The target is a MerR-family DNA-binding transcriptional regulator from Actinomycetes: MRIGELAERAGVSTKAVRYYESLGLLSAPRLENGYRDFDDRDVSLVREINGLVALGVRAEQARPFVECLVAGNERGHDCPESLEAYRAALAELDSSIEELTRRRAALAELLERASGCSTCGAA

The starting binder is a nanobody (VHH): QVQLQESGGGLEQPGGSLRLSCATSGVTGSIYYMGWYRQAPGKQRELVATFARGGSTTYADFVEGRFTISRDNAKNTVYLQMNGLRPEDTAVYYCHADIWDTGSGRLEQYWGQGTQVTVSS

Computed backbone of the complex, before any changes:
Amino acid sequence: MRIGELAERAGVSTKAVRYYESLGLLSAPRLENGYRDFDDRDVSLVREINGLVALGVRAEQARPFVECLVAGNERGHDCPESLEAYRAALAELDSSIEELTRRRAALAELLERASGCSTCGAA
Amino acid sequence: QVQLQESGGGLEQPGGSLRLSCATSGVTGSIYYMGWYRQAPGKQRELVATFARGGSTTYADFVEGRFTISRDNAKNTVYLQMNGLRPEDTAVYYCHADIWDTGSGRLEQYWGQGTQVTVSS
């Protein structure tokens, strides 16, 4: 199948498919007309990668999941190396949460100063 | 490093049989799927059959149940049993594989050099 059908069946954009291919997480032989000849297995692989990306795992971190699936495991997280990618993604999310929490606190303080100062100027 | 070597091509009569073999060597990771493509003179290369890890197979419509792809796991060899040969099956048959290369961390495509199948008209 061509890239358009692959993307449609996998529920992603053709841009996402090309990106995964550029990372080496997906590959297909090229026909003489220049088009890639994707297999039904590629649909499943793209779905797995996209599922990880939707959870905040960067596509660049998905190599252990792809290697695990290609080796014949039922799920990409069945291999120990995949768990390290989960832990790395969680650490990145924790850092982002901390930063956002800090920013929210700073904005909340500014808002309180601006709106909660009902006695400013009385004195 | 990764090498695919086809064998088993040749001249056959209509209705005859041939068995093509593709042996792999130099593989460092997992073979995601292997298969056969063919190319007749003046035509585009086209898929014939695939064999995926886990044993599932696919066939092009023109095969019409005449060919069977199989794998010998002990020898890392994929076969194409071709029965009911027709003159239109005349082509160069290429072994193909999609293989995870552990060194690069990527899926890569590999091709054999091809083996000629000729079915007399």

The site spans target helix residues, including Arg41, Asp42, Arg63 and Val70, and loop residues such as Gly24, Ser27 and Pro29. All three nanobody CDRs contact it, along with part of the framework. Numbering is sequential along each chain and follows no antibody scheme. Every structure and binding outcome here is predicted, not measured. Each variant is compared with the parent sequence, the best design so far.

## Variant 1: Thr58Ser and Gly105Lys

Thr58 in CDR2 grazes target Asp39, while the backbone of Gly105 in CDR3 hydrogen-bonds to target Arg63. Predicted binding is far weaker, and no reliable pose emerges. The loop may need glycine's small size or flexibility, though either mutation could be responsible.

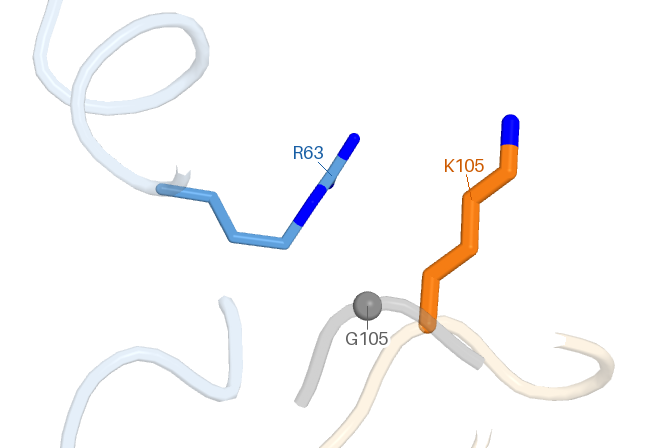
Gly105Lys near target Arg63, with the old side chain in gray, the new one in orange and the target in blue. In every panel, a dashed line is a polar contact in that particular model; the text counts only contacts that most of the models share.

## Variant 2: Thr58Val and Gly105Val

Valine now replaces the same two residues, beside target Asp39 and Arg63 respectively. This variant ranks far worse and cannot be placed with confidence. A need for glycine would fit both results, but neither variant separates the two positions.

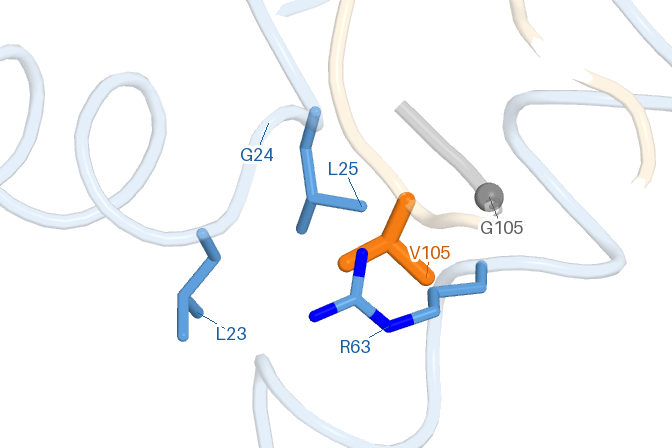
Gly105Val, overlaid on the parent's pose, with target Leu23, Gly24, Leu25 and Arg63.

## Variant 3: Trp100Asn and Leu107Val

In CDR3, Trp100 lies against target Arg63, Val66 and Glu67 and hydrogen-bonds to Glu67. Leu107 touches target Leu26 and Val70 and pairs backbones with Gly24. Predicted affinity is much lower, with no dependable pose. Shrinking both side chains probably removes too much nonpolar contact.

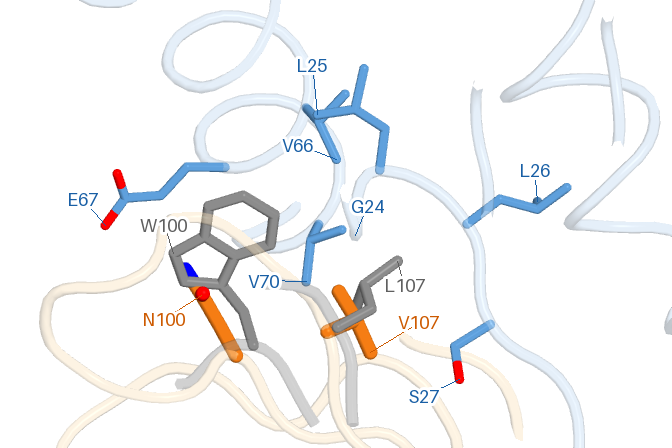
Leu107Val and Trp100Asn, overlaid on the parent's pose, with target Gly24, Leu25, Leu26, Ser27, Val66, Glu67 and Val70.

## Variant 4: Arg53Ser and Asp98Lys

Arg53 in CDR2 rests on target Ala71 and hydrogen-bonds to its backbone. Asp98 in CDR3 sits near another negative charge, target Asp42. The pair is predicted to strengthen binding, and this becomes the parent sequence.

Lys98 forms a salt bridge with target Asp42 and a hydrogen bond to the backbone of target Ser27. Ser53 bonds to the target backbone at Val70 and Gly72, while binder Tyr33 and Tyr37 lose some packing. Turning repulsion into attraction is a plausible reason for the gain, although the serine may contribute too.

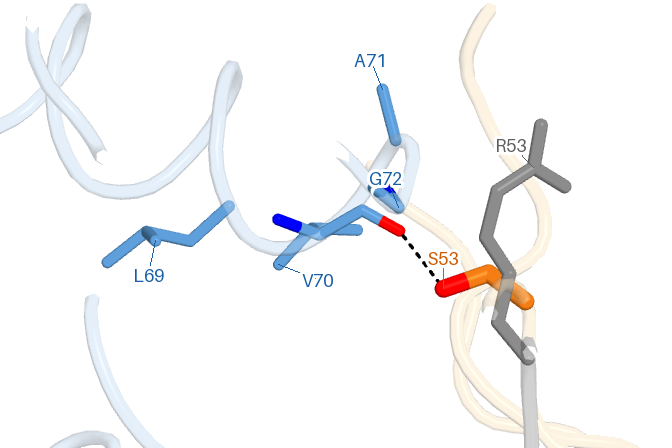
Arg53Ser with target Leu69, Val70, Ala71 and Gly72.

## Variant 5: Gly54Asn and Leu107Tyr

Gly54 in CDR2 brushes target Gly72. Leu107 now sits against target Ser27 and Val70, still pairing backbones with Gly24. The variant is expected to be a weaker binder.

Asn54 meets target Gly72, and Tyr107 spreads across target Leu25, Leu26, Ser27, Val66 and Val70 but loses the backbone pairing. In CDR1, Ser30 loses its packing and Tyr32 its hydrogen bond. The added bulk may nudge the binder out of position.

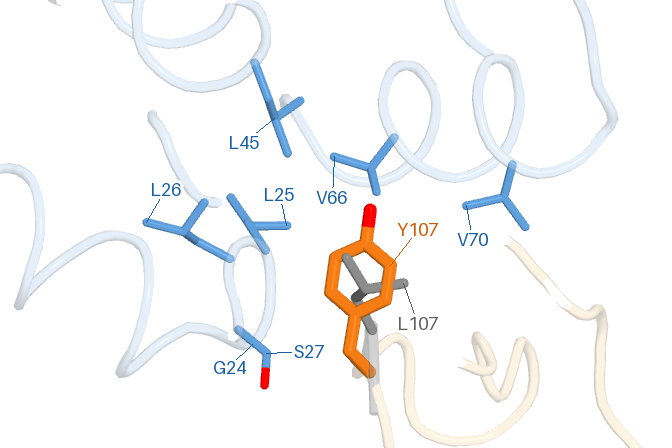
Leu107Tyr with target Gly24, Leu25, Leu26, Ser27, Leu45, Val66 and Val70.

## Variant 6: Trp100His and Arg106Trp

Trp100 covers target Arg63, Val66 and Glu67. Arg106, also in CDR3, touches target Gly24 and hydrogen-bonds to the backbone of target Ser22. The variant ranks far worse, and its placement is uncertain. Histidine offers less surface and tryptophan lacks arginine's flexible polar reach, so both contacts may suffer.

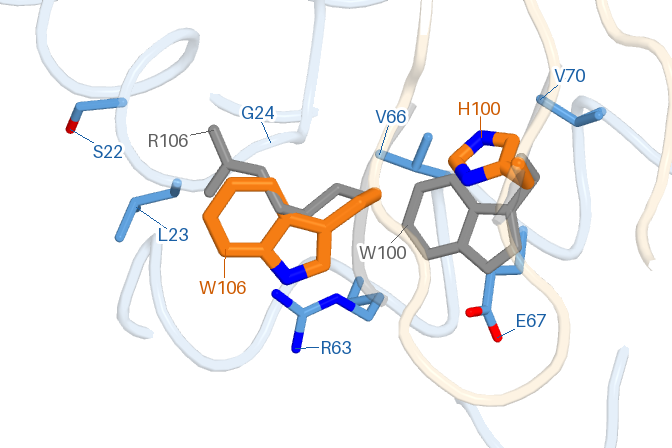
Trp100His and Arg106Trp with target Ser22, Leu23, Gly24, Arg63, Val66, Glu67 and Val70.

## Variant 7: Tyr32Arg and Arg106Ile

Tyr32 in CDR1 touches target Val70 and hydrogen-bonds to the target backbone at Arg41, as Arg106 does at target Ser22. Predicted binding is much weaker, without a trustworthy pose. Isoleucine's side chain cannot hydrogen-bond, and arginine may be a poor partner for nonpolar target Val70.

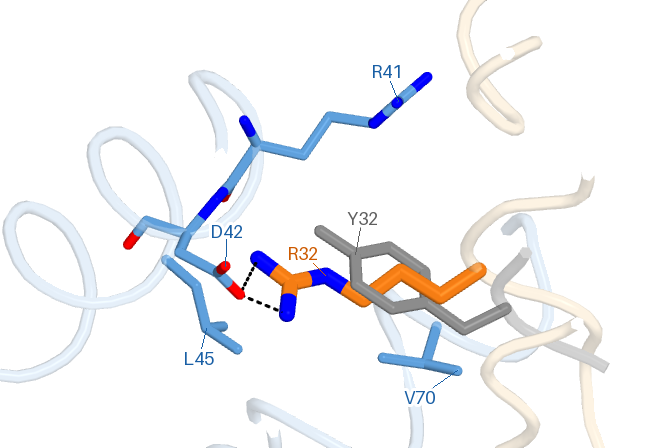
Tyr32Arg with target Arg41, Asp42, Leu45 and Val70.

## Variant 8: Ile31Thr

Ile31 in CDR1 makes only glancing contact with target Val70. Predicted affinity is essentially unchanged, and the parent sequence stays. Threonine is equally peripheral, which likely explains the tolerance.

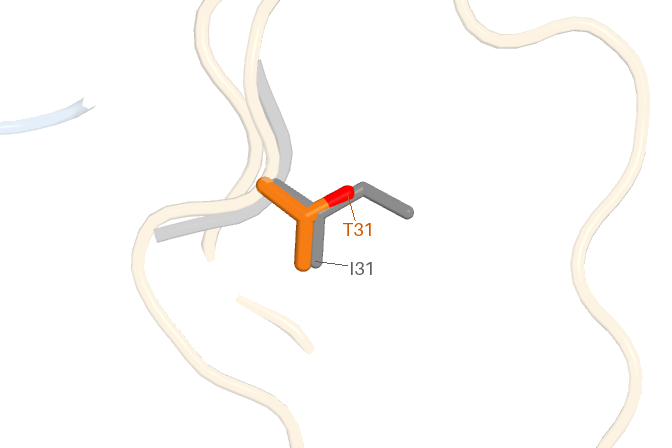
Ile31Thr, with no target residue near enough to draw.

## Variant 9: Ala52Gln and Leu107Gly

Ala52 in CDR2 lies against target Arg41, and Leu107 contacts target Gly24, Ser27 and Val70. These mutations are predicted to weaken binding greatly, leaving no confident placement. Glycine removes leucine's packing and may loosen CDR3, while glutamine may crowd target Arg41.

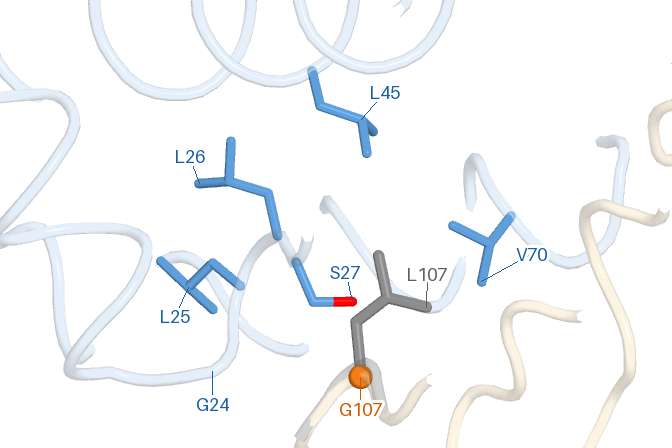
Leu107Gly with target Gly24, Leu25, Leu26, Ser27, Leu45 and Val70.

## Variant 10: Gly54Ser and Lys98Tyr

Gly54 skims target Gly72, while Lys98 links target Asp42 and the Ser27 backbone. Predicted affinity is far lower.

Ser54 makes no lasting contact. Tyr98 hydrogen-bonds to both of lysine's partners but forms no salt bridge, and binder Tyr32, Ser53 and Gln109 lose hydrogen bonds. This suggests that the positive charge matters, though the serine's effect cannot be separated.

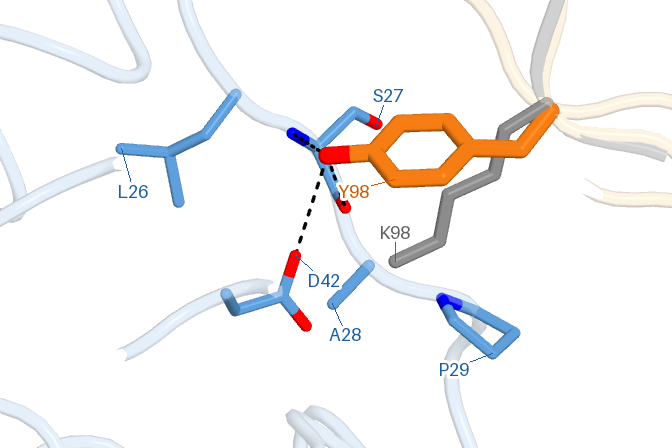
Lys98Tyr with target Leu26, Ser27, Ala28, Pro29 and Asp42.

## Variant 11: Arg106Leu

Arg106, which contacts target Gly24 and the Ser22 backbone, now changes alone. The result is expected to be a much weaker binder.

Leucine only grazes target Leu23, Gly24 and Arg63, and new framework hydrogen bonds do not compensate. Arginine's long, hydrogen-donating side chain appears important, which could also help explain variants 6 and 7.

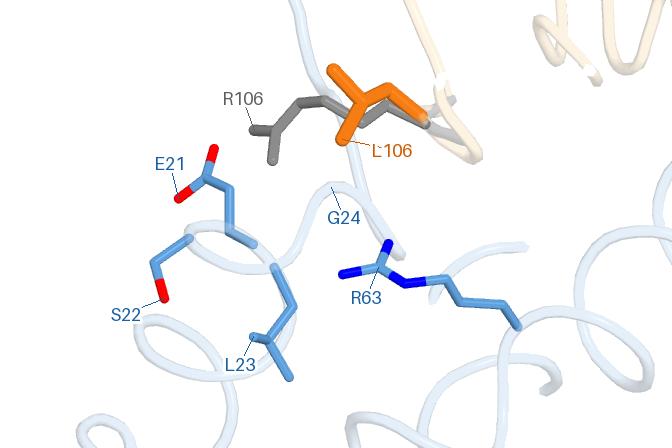
Arg106Leu with target Glu21, Ser22, Leu23, Gly24 and Arg63.

## Variant 12: Gln109Phe

Gln109 in CDR3 runs along target Ser27, Ala28 and Pro29, hydrogen-bonding to Ser27 and the Ala28 backbone. The variant ranks better and becomes the parent sequence.

Phe109 rests on target Pro29 and bonds through its own backbone to target Ser27, where binder Lys98 and Leu107 also gain contacts. Aromatic rings pair well with proline, which probably outweighs the loss of glutamine's polar contacts.

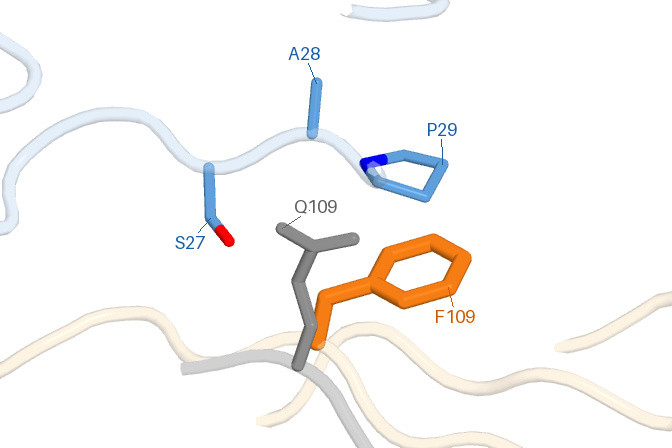
Gln109Phe with target Ser27, Ala28 and Pro29.

## Variant 13: Ala52Thr

Ala52 presents a methyl group to target Arg41. With threonine, predicted binding is weaker. That contact persists, but binder Ser56 loses its hydrogen bond to the same arginine. As with glutamine earlier, a larger side chain may disturb a close fit.

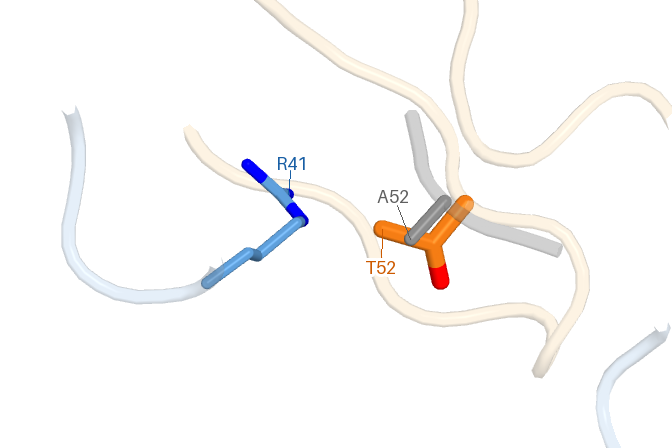
Ala52Thr with target Arg41.

## Variant 14: Gly103Ala

Gly103 in CDR3 has no consistent target contact. The variant ranks about level and is not carried forward. Alanine also stays clear of the target, probably explaining the tolerance, although binder Tyr32 loses its hydrogen bond.

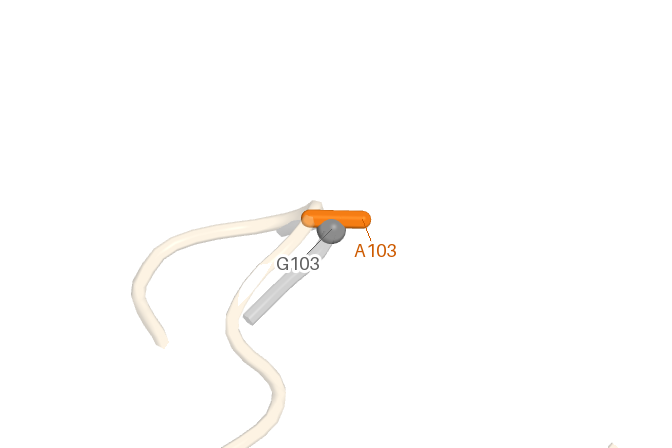
Gly103Ala, with no target residue near enough to draw.

## Variant 15: Tyr32Leu

Tyr32 lies against target Leu45 and Val70 and bonds to the backbone of target Arg41. Leucine is predicted to weaken binding sharply.

Leu32 keeps only the contact with target Val70, while binder Ser53 and Leu107 lose theirs to that residue. Since variant 14 loses tyrosine's hydrogen bond at no clear cost, the ring's size and shape may matter more than its hydroxyl.

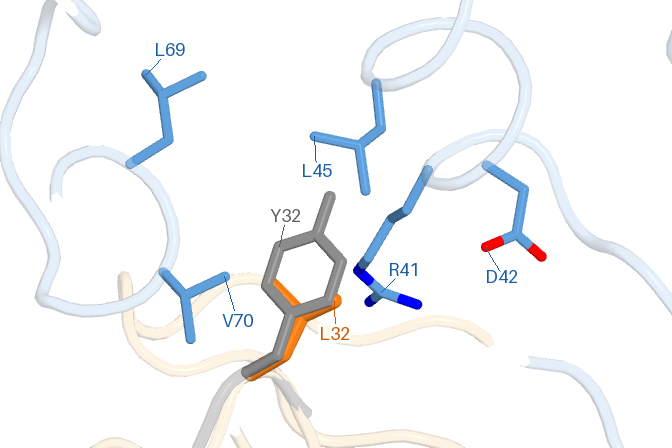
Tyr32Leu with target Arg41, Asp42, Leu45, Leu69 and Val70.

## The resulting design

The best design carries Arg53Ser, Asp98Lys and Gln109Phe: QVQLQESGGGLEQPGGSLRLSCATSGVTGSIYYMGWYRQAPGKQRELVATFASGGSTTYADFVEGRFTISRDNAKNTVYLQMNGLRPEDTAVYYCHAKIWDTGSGRLEFYWGQGTQVTVSS

It ranks better than the starting nanobody, and its interface is predicted with moderate confidence.

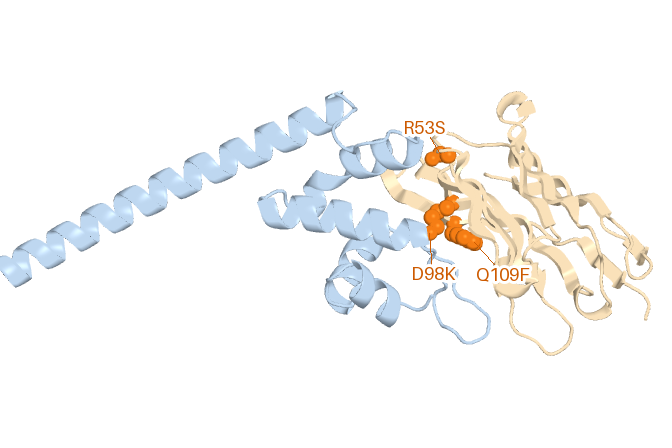
The final complex, with the target in pale blue, the binder in pale orange and the side chains changed from the start as orange spheres.

The predictions favor a CDR3 that offers a positive charge at position 98 for target Asp42 and an aromatic ring at 109 for target Pro29. They also favor keeping binder Arg106 for the target backbone at Ser22, binder Tyr32 against target Leu45 and Val70, and a small residue at 52 beside target Arg41. Support for binder Ser53, Trp100, Gly105 and Leu107, as for Lys98, comes only from paired mutations. It points to a small polar residue at 53, a large aromatic at 100, no side chain at 105 and a medium-sized nonpolar one at 107.

Binder positions 31 and 103 tolerate the modest changes tried. The predictions argue against a negative charge facing target Asp42, extra bulk at 52, a nonpolar residue at 106 and loss of the ring at 32.